# Substitutions in a minibinder against Stigmatella YbaZ

The site on YbaZ, an O(6)-alkylguanine repair protein from Stigmatella, posed a mixed chemical problem. Its helices and loops presented alanines, glycines, a leucine, a proline and a tyrosine alongside several arginines, so a binder had to cover nonpolar surface while accommodating exposed backbone and positive charge.

Target sequence: MPVTPPLPFSEAVRRAVRAIPRGQVRSYAQVALYAGKPGAARGVGRELKTLEGVPWWRVIRSDGTLAPAVAPEQARRLKAEGVQVKRSGEHFRVQT

Starting binder, 64 residues: GPSPEEREKRRLTRLFRAYERRVRRLARRRGMSLREAFRRIEAADGSEELEVVRDAMRRQLALL

Predicted structure:
């Protein structure tokens, strides 16, 4: 049986996201940059779907909006950290 | 036109590569380490626009 190959990008994303201070946010593109792979923003999104034990709610879209699939929970977690999040209908946006 | 995500991705990639080139060029020209070259370039360029790029580079160089 082949050994599951290591996921260096997944580990780099974990490290980059864990480094985001409480009460701060980064875009997917910024996380990709911190993970050492500029341009891999979609890859960050994919990794965050499976990574456990990381503050995934601190990662937002580049226009400040929250990804729809997780937006209500993400907003709650961000607000608990003192981040201002404005709701308009079904859309959530981090206030900067 | 490209999405905000694609625009930010392209901008950050371009800026990071340009910053990396400046650091490598200085290190090679003056015979110093990448860390020392980065420190000197960072000291000369405090622009807020580049803060994320500087921080990312700083963290990458800390791994060396």
């Amino acid at each position: 049986m082949p050994v599951t190959p290591p996921l260096p990008f997944s580990e780099a994303v974990r490290r980059a996201v864990r480094a985001i201070p409480r009460g701060q946010v980064r875009s997917y593109a910024q996380v990709a940059l911190y993970a050492g792979k500029p341009g891999a923003a979609r890859g960050v999104g994919r990794e965050l779907k499976t990574l456990e034990g990381v503050p995934w709610w601190r990662v937002i879209r580049s226009d400040g909006t929250l990804a729809p699939a997780v937006a209500p929970e993400q907003a709650r977690r961000l607000k608990a950290e003192g981040v201002q999040v404005k709701r308009s209908g079904e859309h959530f946006r981090v206030q900067t | 036109g490209p999405s905000p995500e694609e625009r930010e991705k392209r901008r950050l990639t371009r800026l990071f590569r340009a910053y990396e080139r400046r650091v490598r060029r200085l290190a090679r020209r003056r015979g110093m380490s990448l860390r020392e070259a980065f420190r000197r370039i960072e000291a000369a360029d405090g622009s807020e626009e580049l803060e994320v790029v500087r921080d990312a580079m700083r963290r990458q160089l800390a791994l060396l």

All structures and binding effects described here were computed rather than measured and, however plausible, remain predictions.

The starting binder met the target with two helices. Helix 1 ran past target residues Ala29, Gln30 and Leu33 and the loops carrying Pro38, Gly39, Arg61 and Ser62. Helix 3 lay against the target's Arg15, Leu33 and Tyr34. Each variant made one substitution in the best design so far.

1. Introducing Lys9→Asp into the binder greatly increased its predicted affinity for the target. The lysine, on helix 1, had rested against target Gly39. Aspartate kept that contact, added target Ala29 and Ala41, and hydrogen-bonded to the Ala41 backbone, while binder Glu5 gained a hydrogen bond to target Ser62. A short carboxylate can accept a bond from a backbone amide, and it probably suited this arginine-rich surface better than a long cation. Asp9 was carried forward.

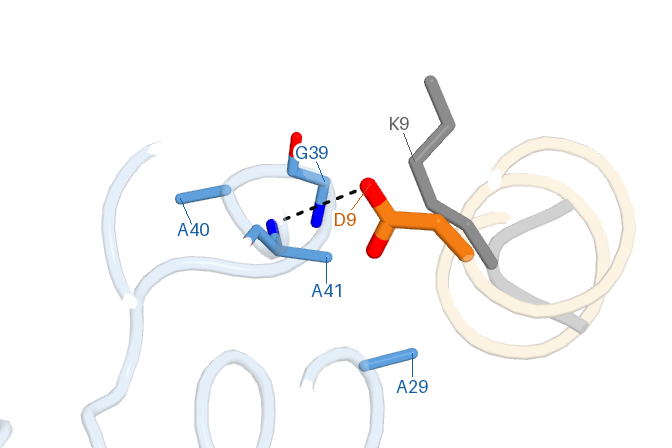
Lys9→Asp beside target Ala29, Gly39, Ala40 and Ala41, with the old side chain in gray, the new one in orange and target residues in blue. In every panel, a dashed line is a polar contact in that particular model; some don't hold up in repeat predictions, and the text doesn't count them.

2. Glu5→Lys was predicted to be highly unfavorable for binding. The helix 1 glutamate had touched target Tyr28 and formed hydrogen bonds with Ser62 and the backbone of Ala29. The lysine variant could not be placed reliably on the target, so its contacts were unknown. Repulsion from the target's nearby Arg61 was one possible cause. Glu5 stayed.

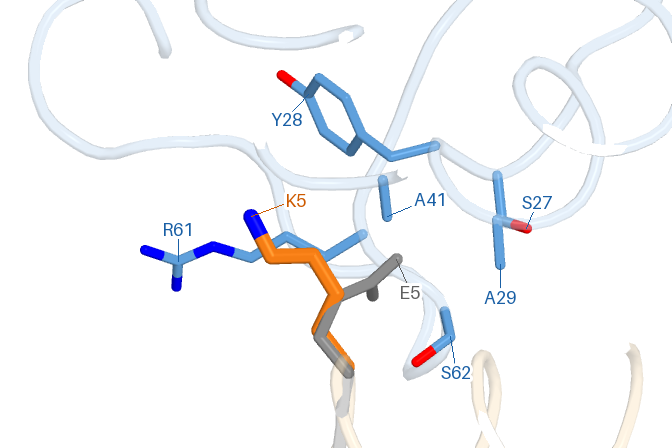
Glu5→Lys with target Ser27, Tyr28, Ala29, Ala41, Arg61 and Ser62.

3. Modelled binding after Arg59→Phe was stronger. On helix 3, arginine had contacted only target Tyr34, whereas phenylalanine also reached Arg15, Ala16 and Ala19. Binder Gln60 gained contact with target Gly36, and binder Asp55 lost its hydrogen bond to Tyr34. The ring appeared to fill a largely nonpolar patch, and removing a positive charge near Arg15 may also have helped. Phe59 joined Asp9 in the best design so far.

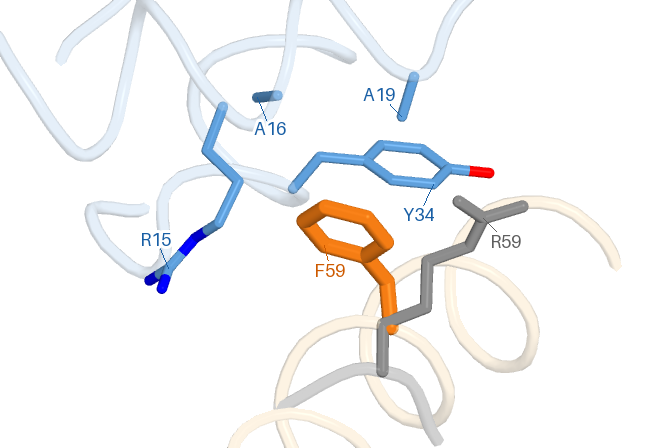
Arg59→Phe with target Arg15, Ala16, Ala19 and Tyr34.

4. Introducing Leu63→Ala left the computed affinity essentially unchanged. Leucine, at the end of helix 3, had leaned on target Arg15, and alanine touched target Pro5 instead. The backbone of binder Phe59 gained a hydrogen bond to Arg15, and binder Gln60 moved its hydrogen bond from the backbone of target Tyr34 to that of Leu33. These adjustments may have offset the lost bulk. Leu63 was retained.

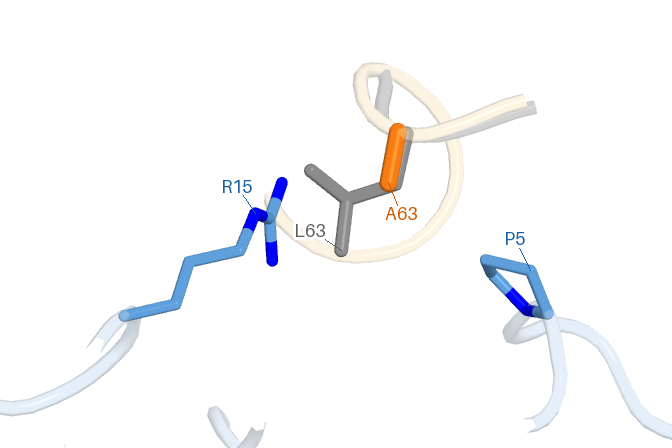
Leu63→Ala with target Pro5 and Arg15.

5. Ala18→Arg was neutral for predicted binding. Neither side chain at this helix 1 position made lasting contact with the target, which probably explained why the added size and charge mattered so little. The substitution was not kept.

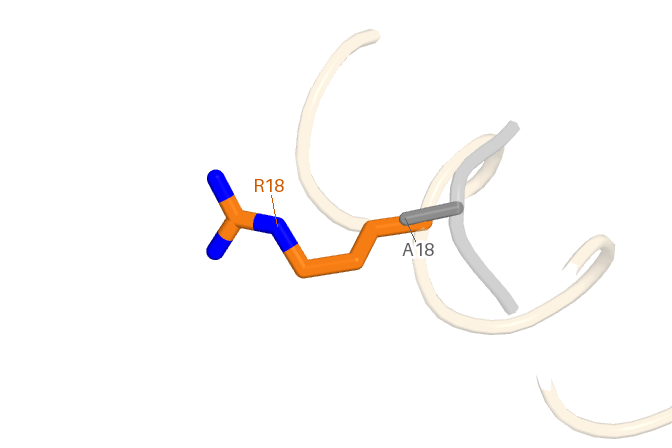
Ala18→Arg, with no target residue close enough to be drawn.

6. Binding after Glu5→Gly was predicted to be about the same. Glycine gave up the glutamate's hydrogen bonds to target Ser62, and binder Glu6 lost a salt bridge with target Arg42. New hydrogen bonds linked binder Asp9 to Ser62, binder Arg17 to the backbone of target Pro38, and the backbone of binder Phe59 to target Arg15. The glutamate thus seemed dispensable, perhaps because other residues compensated, but the best design so far was left as it was.

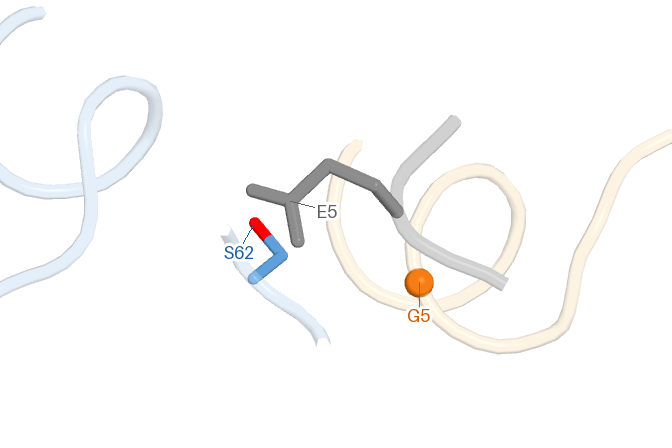
Glu5→Gly near target Ser62, with the old binder laid onto the new pose.

7. Introducing Asp55→Met made no appreciable difference to the expected affinity. Both residues, on helix 3, only grazed target Tyr34, so the nonpolar methionine apparently found little surface to bury. Asp55 remained.

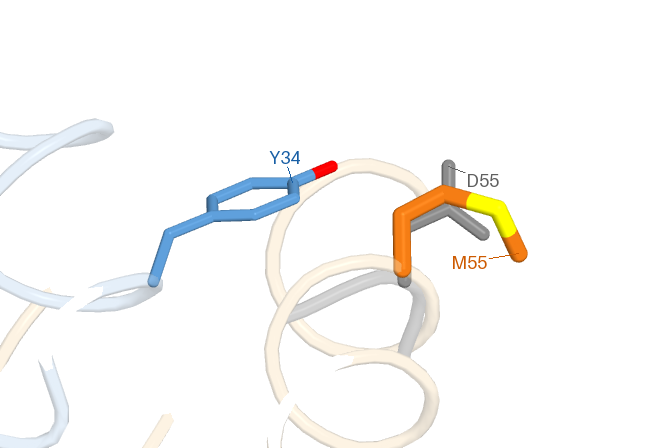
Asp55→Met with target Tyr34.

8. Phe59→Ala was unfavorable for modelled binding. The ring had lain against target Arg15, Ala16, Ala19 and Tyr34, while alanine held no consistent contact. A methyl group was presumably too short to reach the patch, which suggested that phenylalanine contributed through its own packing as well as any benefit from being uncharged. Phe59 was kept.

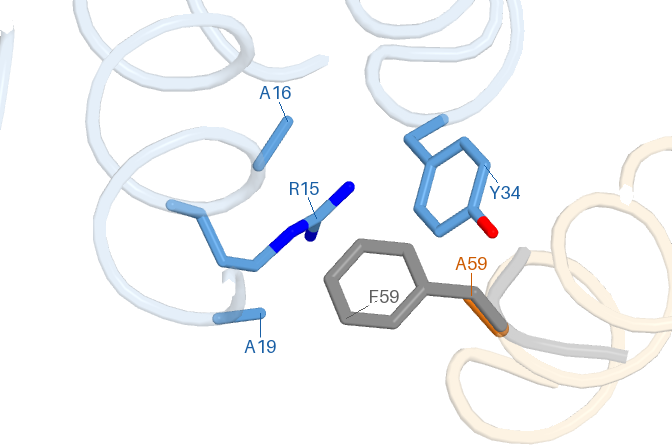
Phe59→Ala with target Arg15, Ala16, Ala19 and Tyr34.

9. Computed binding after Glu5→Gln was much the same. Glutamine preserved the hydrogen bond to the backbone of target Ser62 and touched Arg61, while binder Glu8 picked up contacts with target Ser27 and Ala29. With both glycine and glutamine tolerated, lysine's penalty more likely came from adding a positive charge than from removing a negative one. Glutamine was not adopted.

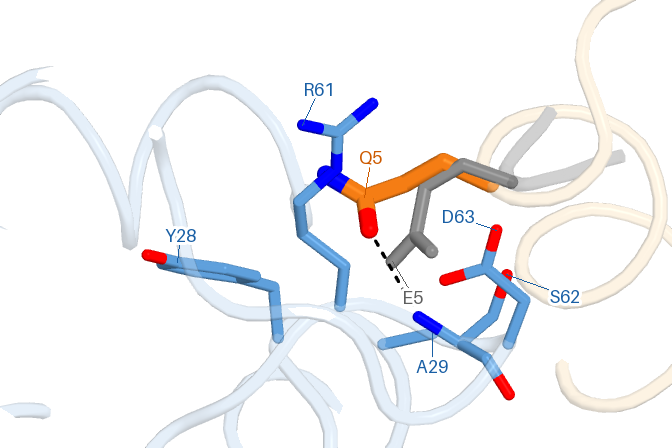
Glu5→Gln with target Tyr28, Ala29, Arg61, Ser62 and Asp63.

10. Introducing Leu12→Asn decreased the binder's predicted affinity. From helix 1, leucine had covered target Ala29, Gln30 and Leu33, but asparagine reached only Leu33. Binder Thr13 and Val52 also lost their respective contacts with target Pro38 and Gln30, although binder Pro4 and Glu8 gained some elsewhere. A small polar amide was probably a poor replacement on this mostly nonpolar stretch of helix. Leu12 stayed.

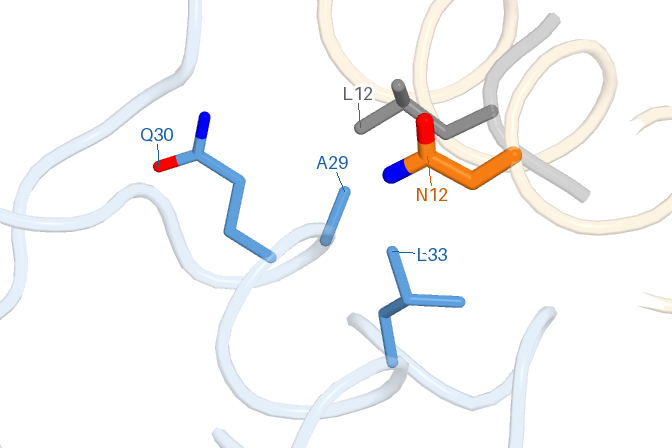
Leu12→Asn with target Ala29, Gln30 and Leu33.

11. Arg17→Met was predicted to be neutral for binding. This helix 1 position made only glancing contact with target Pro38 before and after, so its charge appeared to matter little. The variant was set aside.

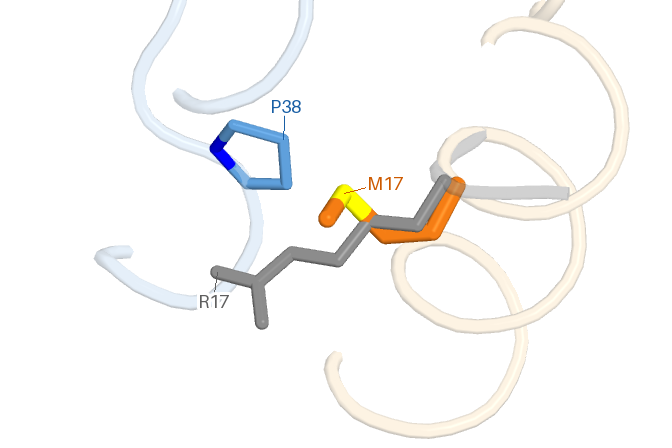
Arg17→Met with target Pro38.

12. Expected binding after Leu63→Gln was about the same. Glutamine lay against target Arg15 as leucine had and added a hydrogen bond to it, while binder Arg17 settled against target Pro38. A hydrogen bond at the rim of an interface competes with water, which may be why this one brought no clear gain. Leu63 was again retained.

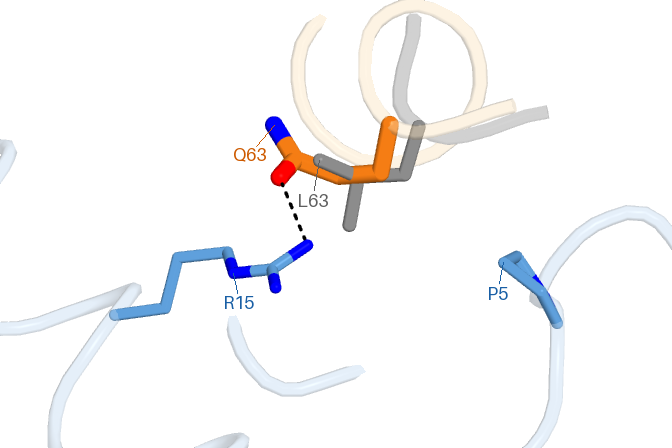
Leu63→Gln with target Pro5 and Arg15.

13. Introducing Asp55→Leu left the modelled affinity roughly where it was. Like aspartate and methionine, leucine merely brushed target Tyr34, consistent with a peripheral position. New contacts from binder Glu20 to target Met1 and from binder Leu63 to target Thr4 gave no evident benefit. The substitution was dropped.

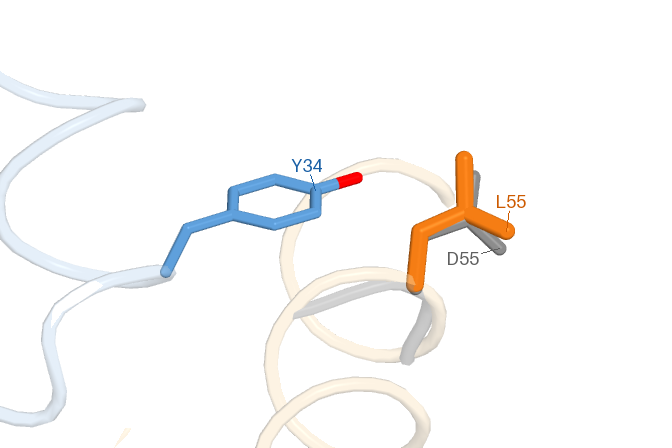
Asp55→Leu with target Tyr34.

14. Leu12→Gln was strongly unfavorable for predicted binding. Glutamine lost the leucine's contacts with target Ala29 and Gln30 and scarcely reached Leu33. Binder Asp9 also stopped packing against target Ala41, and new contacts at binder Glu5 and Asp55 did not make up the loss. Since amides of both lengths fared poorly, the position seemed to need a hydrophobic side chain. Leu12 was kept.

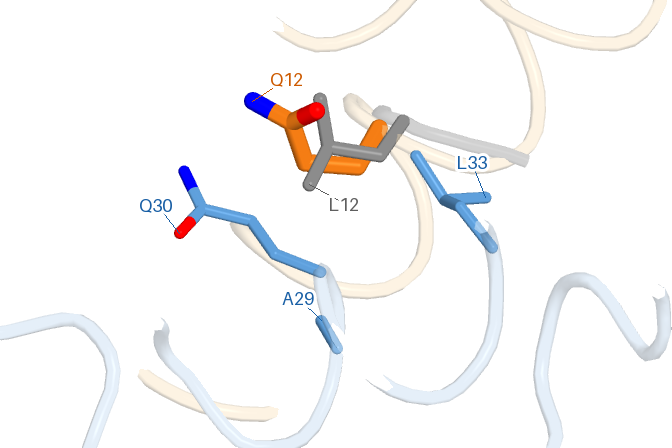
Leu12→Gln with target Ala29, Gln30 and Leu33.

15. Binding after Ala56→Ile was computed to be weaker. Both residues, on helix 3, sat against target Leu33 and Tyr34, but contacts shifted elsewhere. Binder Asp9 lost its packing against target Gly39 and Ala41, binder Glu5 traded a hydrogen bond to target Ser62 for a salt bridge with Arg61, and binder Asp55 regained its bond to Tyr34. The bulkier, branched side chain may have acted as a wedge in a tight space and displaced helix 1. Ala56 remained.

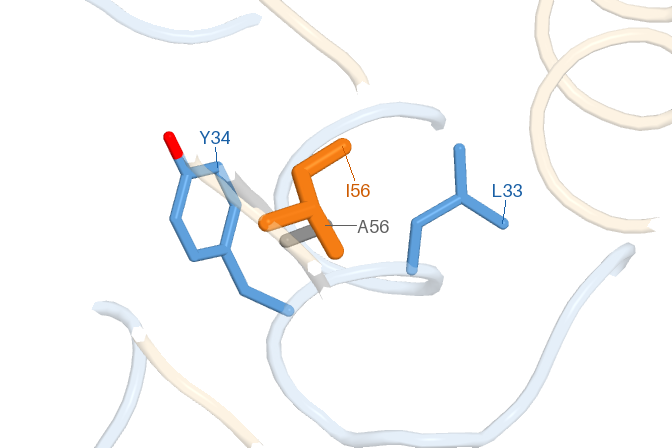
Ala56→Ile with target Leu33 and Tyr34.

16. Introducing Phe16→Trp increased the predicted affinity. Both rings, on helix 1, contacted target Leu33 and Pro38, so no new partner explained the gain. The larger indole may have covered the same nonpolar surface more fully. Trp16 was carried forward with Asp9 and Phe59.

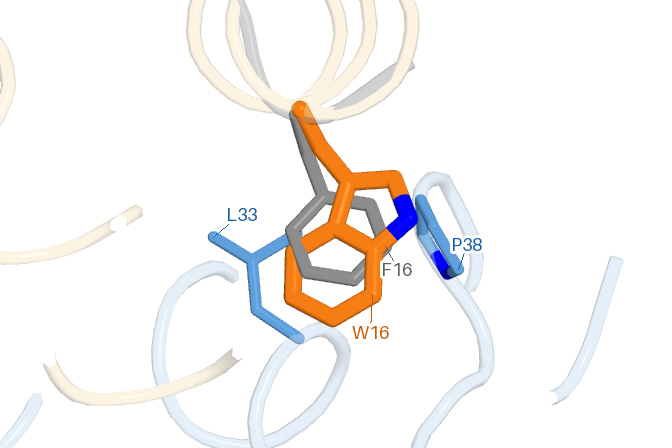
Phe16→Trp with target Leu33 and Pro38.

17. Arg17→Asn was neutral for computed binding. Arginine had only skimmed target Pro38, and the shorter asparagine made no persistent contact. As with methionine, there seemed to be little to lose here, and Arg17 stayed.

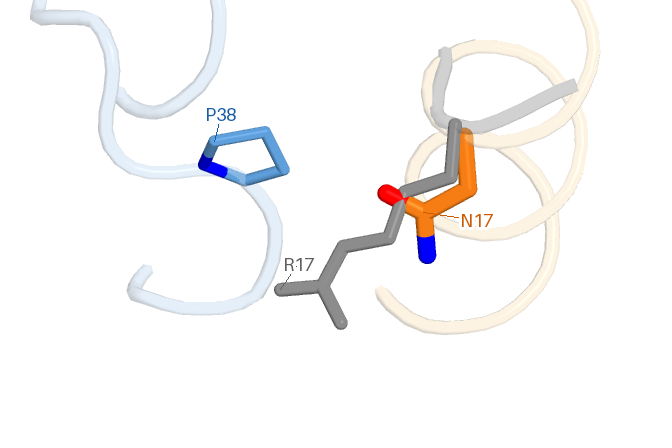
Arg17→Asn with target Pro38.

The best design overall carried Lys9→Asp/Phe16→Trp/Arg59→Phe. It was predicted to bind far better than the starting design, and its interface was modelled with confidence.

Final sequence: GPSPEEREDRRLTRLWRAYERRVRRLARRRGMSLREAFRRIEAADGSEELEVVRDAMRFQLALL

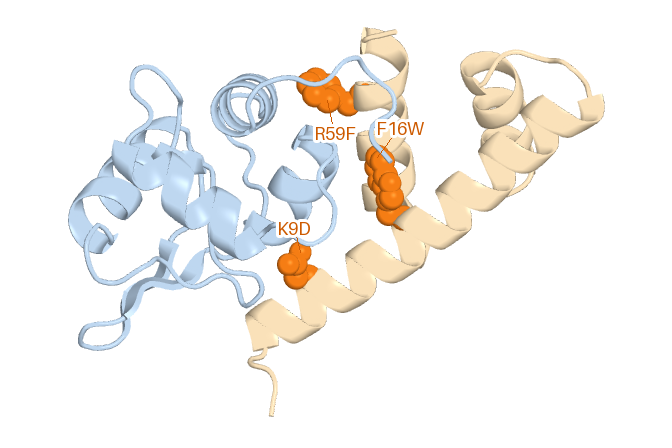
The whole final complex, with the target in pale blue, the binder in pale orange and the side chains that differ from the start as orange spheres.

Against this target, the predictions favored a nonpolar core around the target's Leu33 and Tyr34. On the binder, that meant an aliphatic side chain at position 12, a large aromatic at 16 reaching target Pro38, a small residue at 56, and an aromatic at 59 spanning target Arg15, Ala16, Ala19 and Tyr34. Beside this core, they favored a short acidic residue at binder position 9, hydrogen-bonded to the backbone of target Ala41. Binder positions 17, 18, 55 and 63 tolerated the substitutions tried without gaining from them, and position 5 accepted the uncharged ones. The predictions argued against lysine at 5 or 9, polar amides at 12, branched bulk at 56 and loss of the ring at 59.